The target is an SCP2 domain-containing protein from the Terrabacteria group.

Target sequence: MLGGLIEANVRARPEKERDFEVLVARVGIFVTDIHEGVTLDFKGGRLVVHNGLRQRRTLTIRADAETVMSLSNLKIGLLGLPVYYDSVGRGVAGKLLRGKLKIDGLLPNVITLNMVTRIFSVQ

Starting nanobody sequence: QVQLVESGGGLVQAGGSLRLACIASGRTGSDYRLAWFRQAPGKEREFVAAISRNIQVEYYGESVKGRFTISRDNAKNTVYLQMNRLKPEDTAVYFCAADSSSNFLFSFDQSYEFWGQGTQVTVSS

This is the structural model for those sequences.
Amino acid sequence: MLGGLIEANVRARPEKERDFEVLVARVGIFVTDIHEGVTLDFKGGRLVVHNGLRQRRTLTIRADAETVMSLSNLKIGLLGLPVYYDSVGRGVAGKLLRGKLKIDGLLPNVITLNMVTRIFSVQ
Amino acid sequence: QVQLVESGGGLVQAGGSLRLACIASGRTGSDYRLAWFRQAPGKEREFVAAISRNIQVEYYGESVKGRFTISRDNAKNTVYLQMNRLKPEDTAVYFCAADSSSNFLFSFDQSYEFWGQGTQVTVSS
């Protein structure tokens, strides 16, 4: 699922290809309503997708499937930063505040998280 | 229409290595995800590995992680499966498969519309 979305996004947009070429991070995503995890191992121009959550993760995102889809619809605004003031962005921010979206490693990895968000967004 | 031909199978002792190749031919012109599956006698077909066409996204089955590596040479329309530290349970017929759709079910064999004839890999103890 998520690997195919990233393939399509990077293929469609040159700016996302540049992000893909430089991103080095191990990102876990756990989809809480189906109890399934994946690990996205970004290696600078290469991505290895693992089933399940692997150790030594830079970031871990825990959310239901609806919230994961909402993350893929965030608009990308000024300086390549996600937009949180429109309806989709406010929804995502609200889910984070209510604990429906949990991001381990957020504060020390804000730059990495923004890059992952730009690659993941269809916008 | 894609034709897929596997090669590189054979007999090897446990702990050894083999490199499988899958040569794709025909009028494709499109992006195909290429995958390896395997089937041992009396077992269901099992996903081994897959690779995207245009950017390097690799997928691996749990039983082969860390031991097998998938790669591609687009100039030769060829995908390779490097199999290291082989075990007797890796004994199977290995099939190459191609998926032209944007289907995200990379490990589900029904997502692949083109298949090779398979190559036998036998790992002796």

All structures and binding outcomes here are computational predictions, and none has been measured.

With R33F+Y59F+F106L, computed binding goes down. In the starting nanobody, Arg33 forms a salt bridge with target Glu7, Tyr59 hydrogen-bonds to the same glutamate, and Phe106 only grazes target Asn51. The mutant cannot be placed reliably, but phenylalanine offers neither a charge nor a hydroxyl, so Glu7 plausibly loses its polar partners. The starting sequence remains the working design.

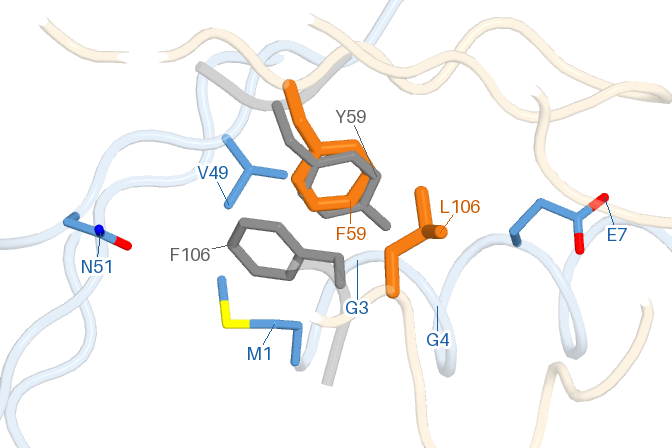
Y59F and F106L near target Glu7, Val49 and Asn51, with old side chains gray, new ones orange and target residues blue. In every panel, a dashed line is a polar contact in that particular model; only those that persist from model to model count as bonds in the text.

S52H+I55K is expected to hurt badly and is dropped. Binder Ser52 lies against target Glu7, while Ile55 rests on target Glu7, Val10 and Phe20. No dependable pose emerges. Lysine might seem a good match for the glutamate, but it would bring a charge to a partly hydrophobic patch, and histidine may be too large for the serine's space.

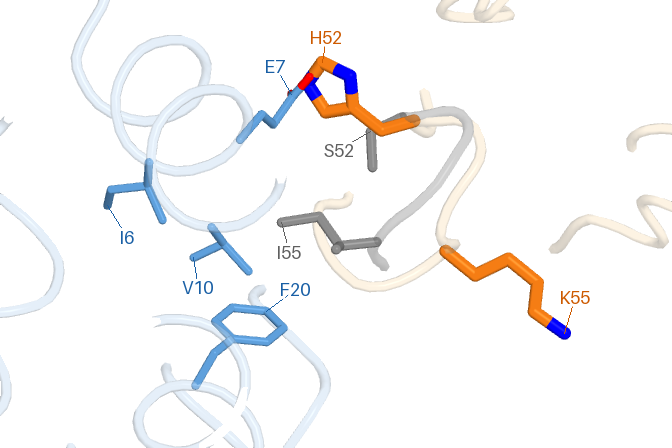
I55K and S52H laid onto the earlier pose, beside target Glu7, Val10 and Phe20.

Predicted binding is sharply reduced by S52V+F104L. Valine adds a branched side chain next to target Glu7, and leucine replaces a CDR3 residue that meets target Met1 through packing and a backbone hydrogen bond. The new geometry is uncertain, so neither substitution can be singled out, and neither is kept.

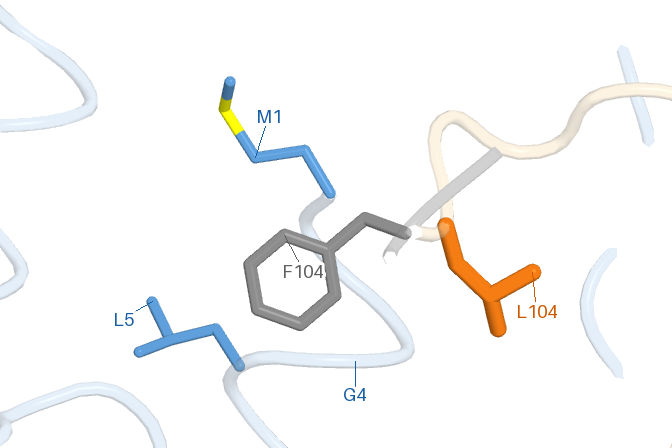
F104L beside target Met1, Gly4 and Leu5.

For R33K+N54M, computed binding goes down. Binder Met54 gains packing with target Arg11 and a backbone hydrogen bond to target Glu7. However, Lys33 does not reproduce the arginine's salt bridge, and binder Tyr59 loses its hydrogen bond to Glu7. Positive charge alone seems insufficient at position 33, where arginine's reach may matter. The working design stands.

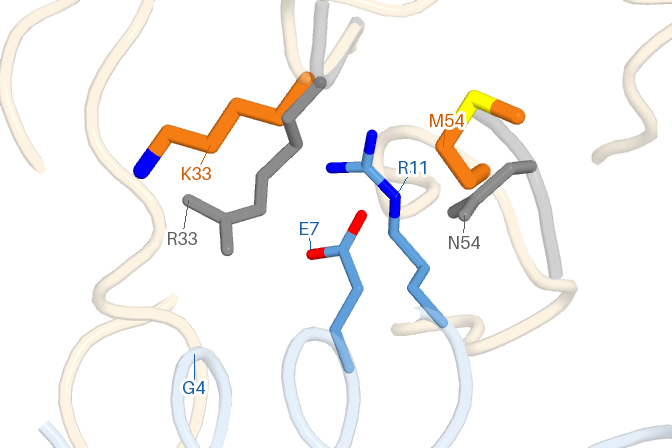
N54M and R33K with target Gly4, Glu7 and Arg11.

D31T+N54H+V57P+F104Y greatly reduces predicted binding and is discarded. Binder Val57 touches target Glu7 and Leu47, and its neighbors Gln56 and Glu58 pair their backbones with a target strand. Proline could distort that pairing, although this is only an inference from a mutant with several changes and no trustworthy pose.

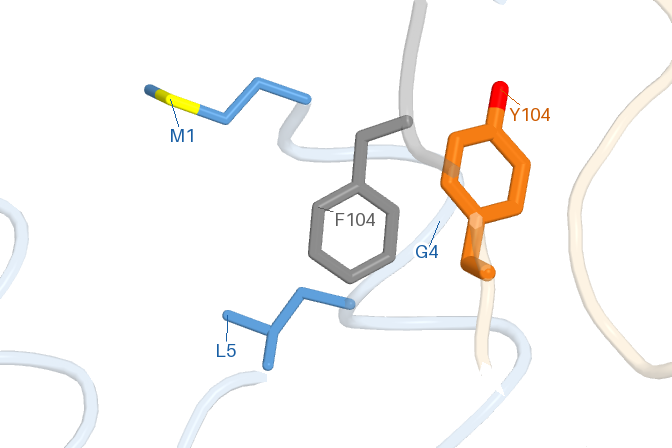
F104Y superimposed on the earlier pose, near target Met1, Gly4 and Leu5.

Computed binding also falls steeply with R33S+N54L+E58Q+F106D, which is set aside. It removes the charges behind the salt bridges from binder Arg33 to target Glu7 and from binder Glu58 to target Arg46. Its placement is unresolved, but these losses are likelier causes than the changes at binder positions 54 and 106, which hardly reach the target.

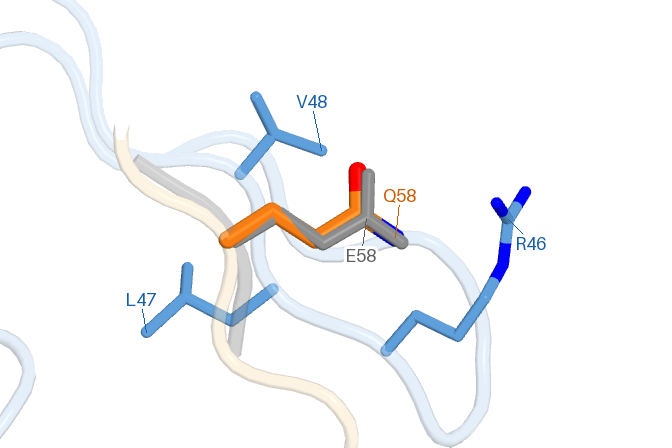
E58Q alongside target Arg46, Leu47 and Val48.

The mutant D31N+Y59E is expected to hurt. Binder position 31 stays in marginal contact with target Arg11. Glu59 still touches target Val49 but loses the tyrosine's contacts with target Gly3 and Glu7. The nanobody shifts, perhaps because the two glutamates repel, and new backbone hydrogen bonds from binder Arg53 and Asn54 to Glu7 apparently do not compensate. Neither substitution is retained.

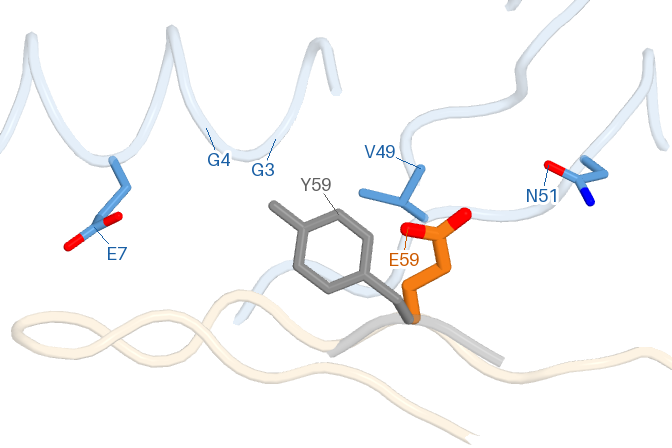
Y59E among target Gly3, Glu7 and Val49.

With D31L+F104A, predicted binding is essentially unchanged. Binder Leu31 makes no lasting contact, Ala104 settles against target Gly4, and binder Leu105 takes over the backbone hydrogen bond to target Met1. The loop appears able to rearrange and do without the aromatic ring at 104. With no clear gain, the working design stays as it is.

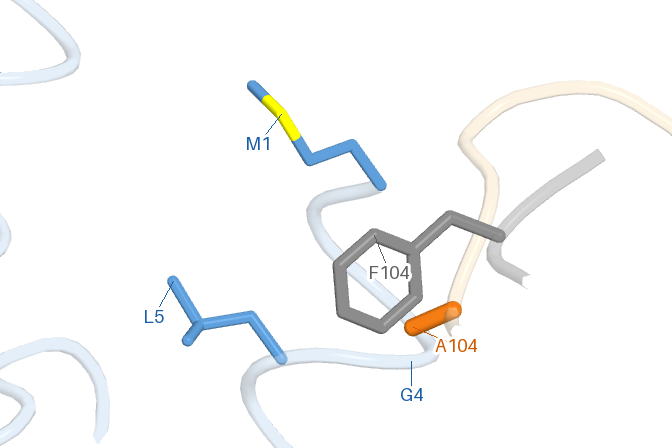
F104A next to target Met1, Gly4 and Leu5.

S52T+I55L+F104G+F106Y sends computed binding far down and is rejected. No reliable pose is available to explain why. Even conservative changes alter shape, though: threonine adds a methyl group beside target Glu7, and leucine moves the branch point facing target Val10 and Phe20. Glycine may also loosen CDR3.

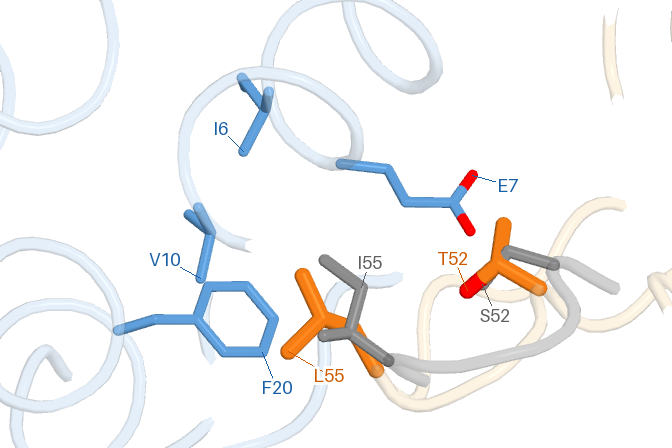
I55L and S52T with target Glu7, Val10 and Phe20.

With N54P+I55V, predicted binding is improved. Binder Val55 keeps the isoleucine's contacts with target Glu7, Val10 and Phe20 and adds target Arg11, although binder Ser52 and Tyr59 lose some packing. Pro54 has no consistent contact here and may instead stiffen CDR2. Valine, branched at the same carbon as isoleucine, seems to suit the patch, but the two effects cannot be separated. Both enter the working design.

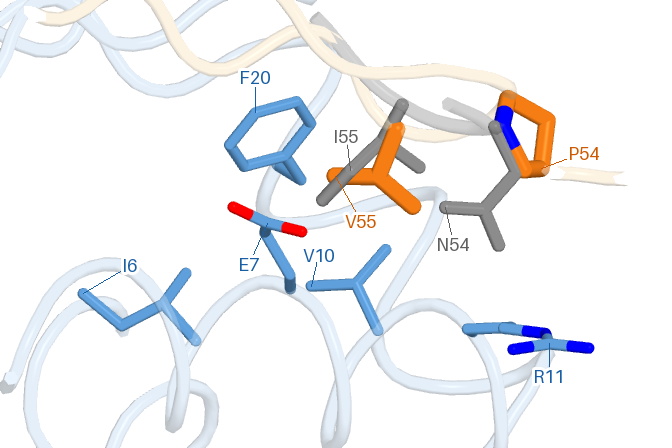
I55V and N54P facing target Glu7, Val10, Arg11 and Phe20.

Computed binding goes up with F104A+L105V+F108N. In the working design, Phe104 lies against target Gly4 and Leu5, whereas Ala104 merely brushes target Met1. Binder positions 105 and 108 give up faint contacts, and Ser52 regains its packing on target Glu7. These contacts do not readily explain the gain, though a less bulky CDR3 may let the rest seat better. All three substitutions are carried forward.

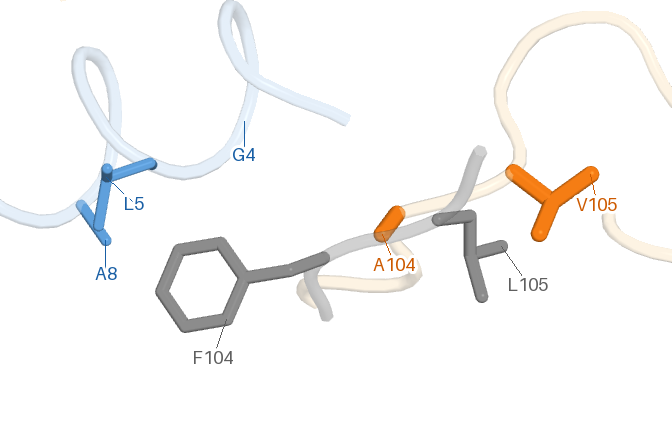
F104A and L105V near target Gly4, Leu5 and Ala8.

R33H+Q56N reduces predicted binding and is not adopted. Binder Asn56 preserves both the packing on target Arg46 and the backbone hydrogen bond with target Leu47. His33, however, offers target Glu7 a hydrogen bond in place of a salt bridge. That exchange is the likelier cause, since histidine is shorter than arginine and mostly uncharged.

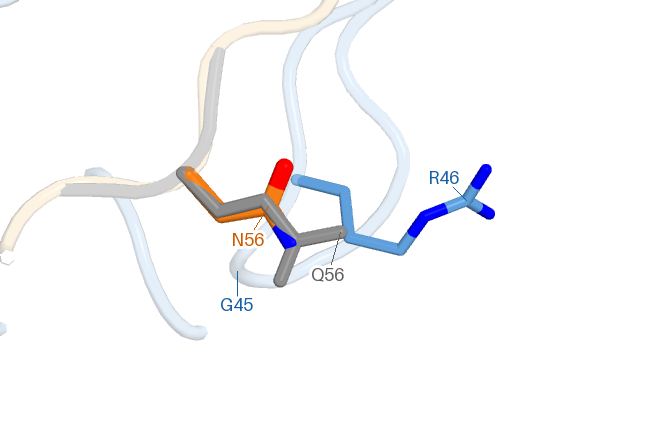
Q56N beside target Gly45 and Arg46.

The combination R33P+S52M+V57I+E58D is expected to hurt severely. It removes the salt bridge to target Glu7, enlarges binder side chains that touch this glutamate, and shortens the acidic side chain reaching target Arg46. Any of these could contribute, and the complex is too uncertain to distinguish them. None is kept.

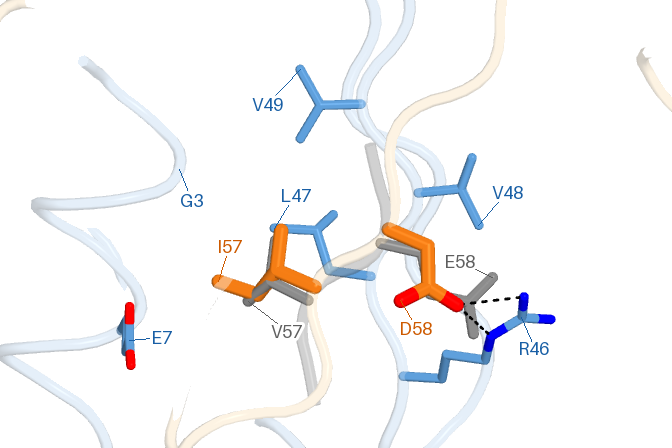
E58D and V57I with target Glu7 and Arg46 through Val49.

Under R33V+E58P+Y59F+F106L, computed binding goes down sharply, so the working design holds. There is no credible pose, but the salt bridges to target Glu7 and Arg46 can no longer form from these positions. Proline also lacks an amide hydrogen, which probably disrupts the backbone pairing of binder position 58 with target Leu47 and Val49.

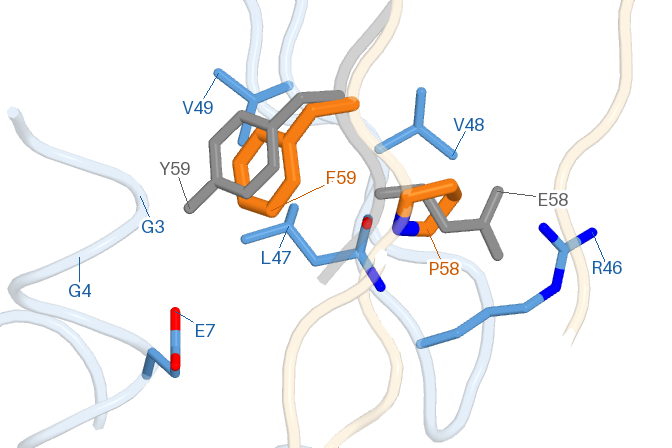
Y59F and E58P laid onto the earlier pose, with target Glu7 and Arg46 through Val49.

Predicted binding is reduced by S102V+N103Y. Neither original CDR3 residue holds a steady contact. Val102 now skims target Gly4, Glu7 and Arg11, and Tyr103 leans on target Ala8. The added contacts leave the decline unexplained, a reminder that touching more of the target need not help. This mutant is not taken up.

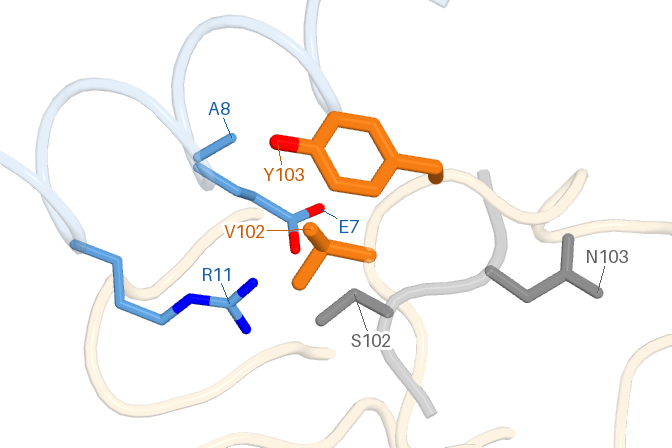
S102V and N103Y near target Glu7, Ala8 and Arg11.

S101N+S102V+N103Y+F106V is expected to help and becomes the working design. This time binder Val102 packs against target Glu7 and Tyr103 against target Gly4, where the absence of a side chain may leave room for a ring. Binder Ser52 eases off Glu7. Asn101 and Val106 make no stable contact, and the packing of Phe106 on target Met1 is gone. Yet S101N+F106V is all that separates this mutant from the previous one, so one or both may act by repositioning the loop.

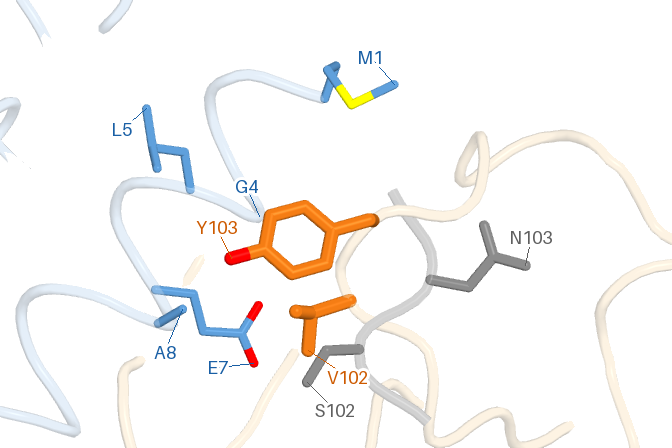
N103Y and S102V with the old binder laid onto the new pose, near target Gly4, Glu7 and Ala8.

With R53Q+V55M+E58V+V102S, computed binding drops a long way, and the mutant is discarded. Binder Arg53 has no persistent contact to lose, but the other changes affect the valines against target Glu7 and the salt bridge to target Arg46. Poorer packing and the missing charge are plausible causes, though no firm pose supports either.

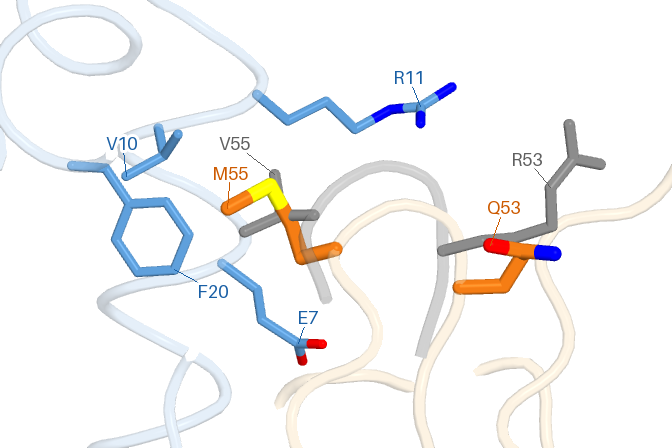
V55M and R53Q beside target Glu7, Val10, Arg11 and Phe20.

D31T+S52L+V55T+Y103L strongly reduces predicted binding and is not kept. In the working design, Asp31 now forms a salt bridge with target Arg11, which threonine cannot replace. Leu52 may crowd target Glu7, Thr55 brings a hydroxyl toward target Val10 and Phe20, and Leu103 removes the ring from target Gly4. These remain inferences, as the mutant's position is uncertain.

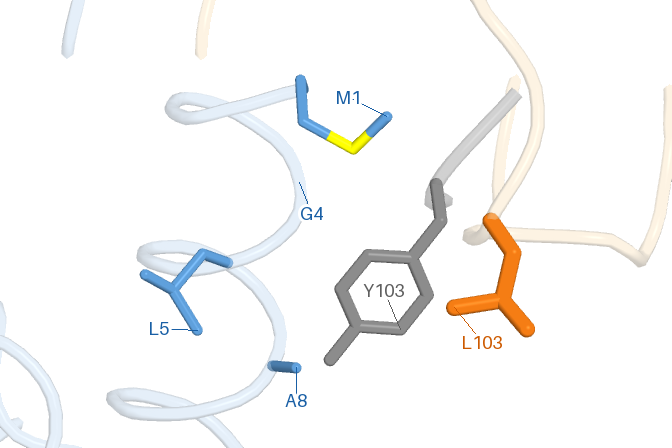
Y103L superimposed on the earlier pose, with target Met1, Gly4, Leu5 and Ala8.

The best design overall carries N54P+I55V+S101N+S102V+N103Y+F104A+L105V+F106V+F108N. Its predicted binding is much improved over the start, and its interface is modelled with moderate confidence.

Final sequence: QVQLVESGGGLVQAGGSLRLACIASGRTGSDYRLAWFRQAPGKEREFVAAISRPVQVEYYGESVKGRFTISRDNAKNTVYLQMNRLKPEDTAVYFCAADSNVYAVVSNDQSYEFWGQGTQVTVSS

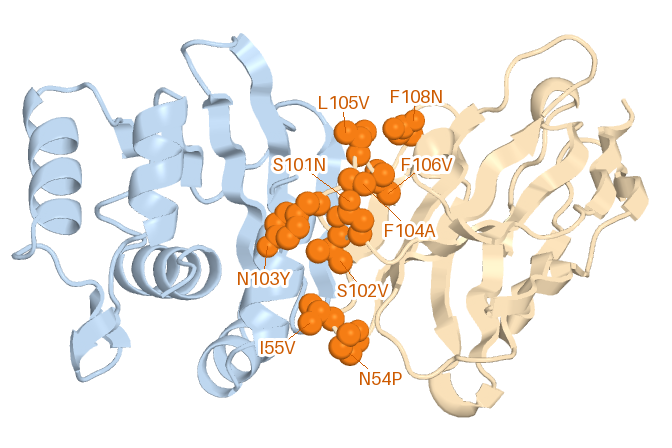
The whole final complex, with the target pale blue, the binder pale orange and side chains that differ from the start as orange spheres.

For this target, the predictions favor a binder that pairs with the strand from Arg46 to Val49 while surrounding Glu7 on the nearby helix. Binder Gln56 and Glu58 supply the backbone pairing, supported by packing from Val57, Tyr59 and Tyr60. Complementary charges link binder Arg33 to target Glu7, binder Glu58 to target Arg46, binder Asp31 to target Arg11, and binder Glu62 to target Arg54. The favored design has a compact, branched hydrophobic residue at 55, after a proline, facing target Val10 and Phe20. In CDR3, Val102 and Tyr103 are favored when accompanied by Asn101 and Val106, in a loop with smaller residues at 104, 105 and 108.

The predictions argue against replacing binder Arg33, Glu58 or Tyr59, enlarging Ser52, placing long or polar side chains at 55, and putting proline in the strand-pairing segment. Each of those changes comes with other substitutions, so these cautions describe patterns across mutants and are not isolated effects.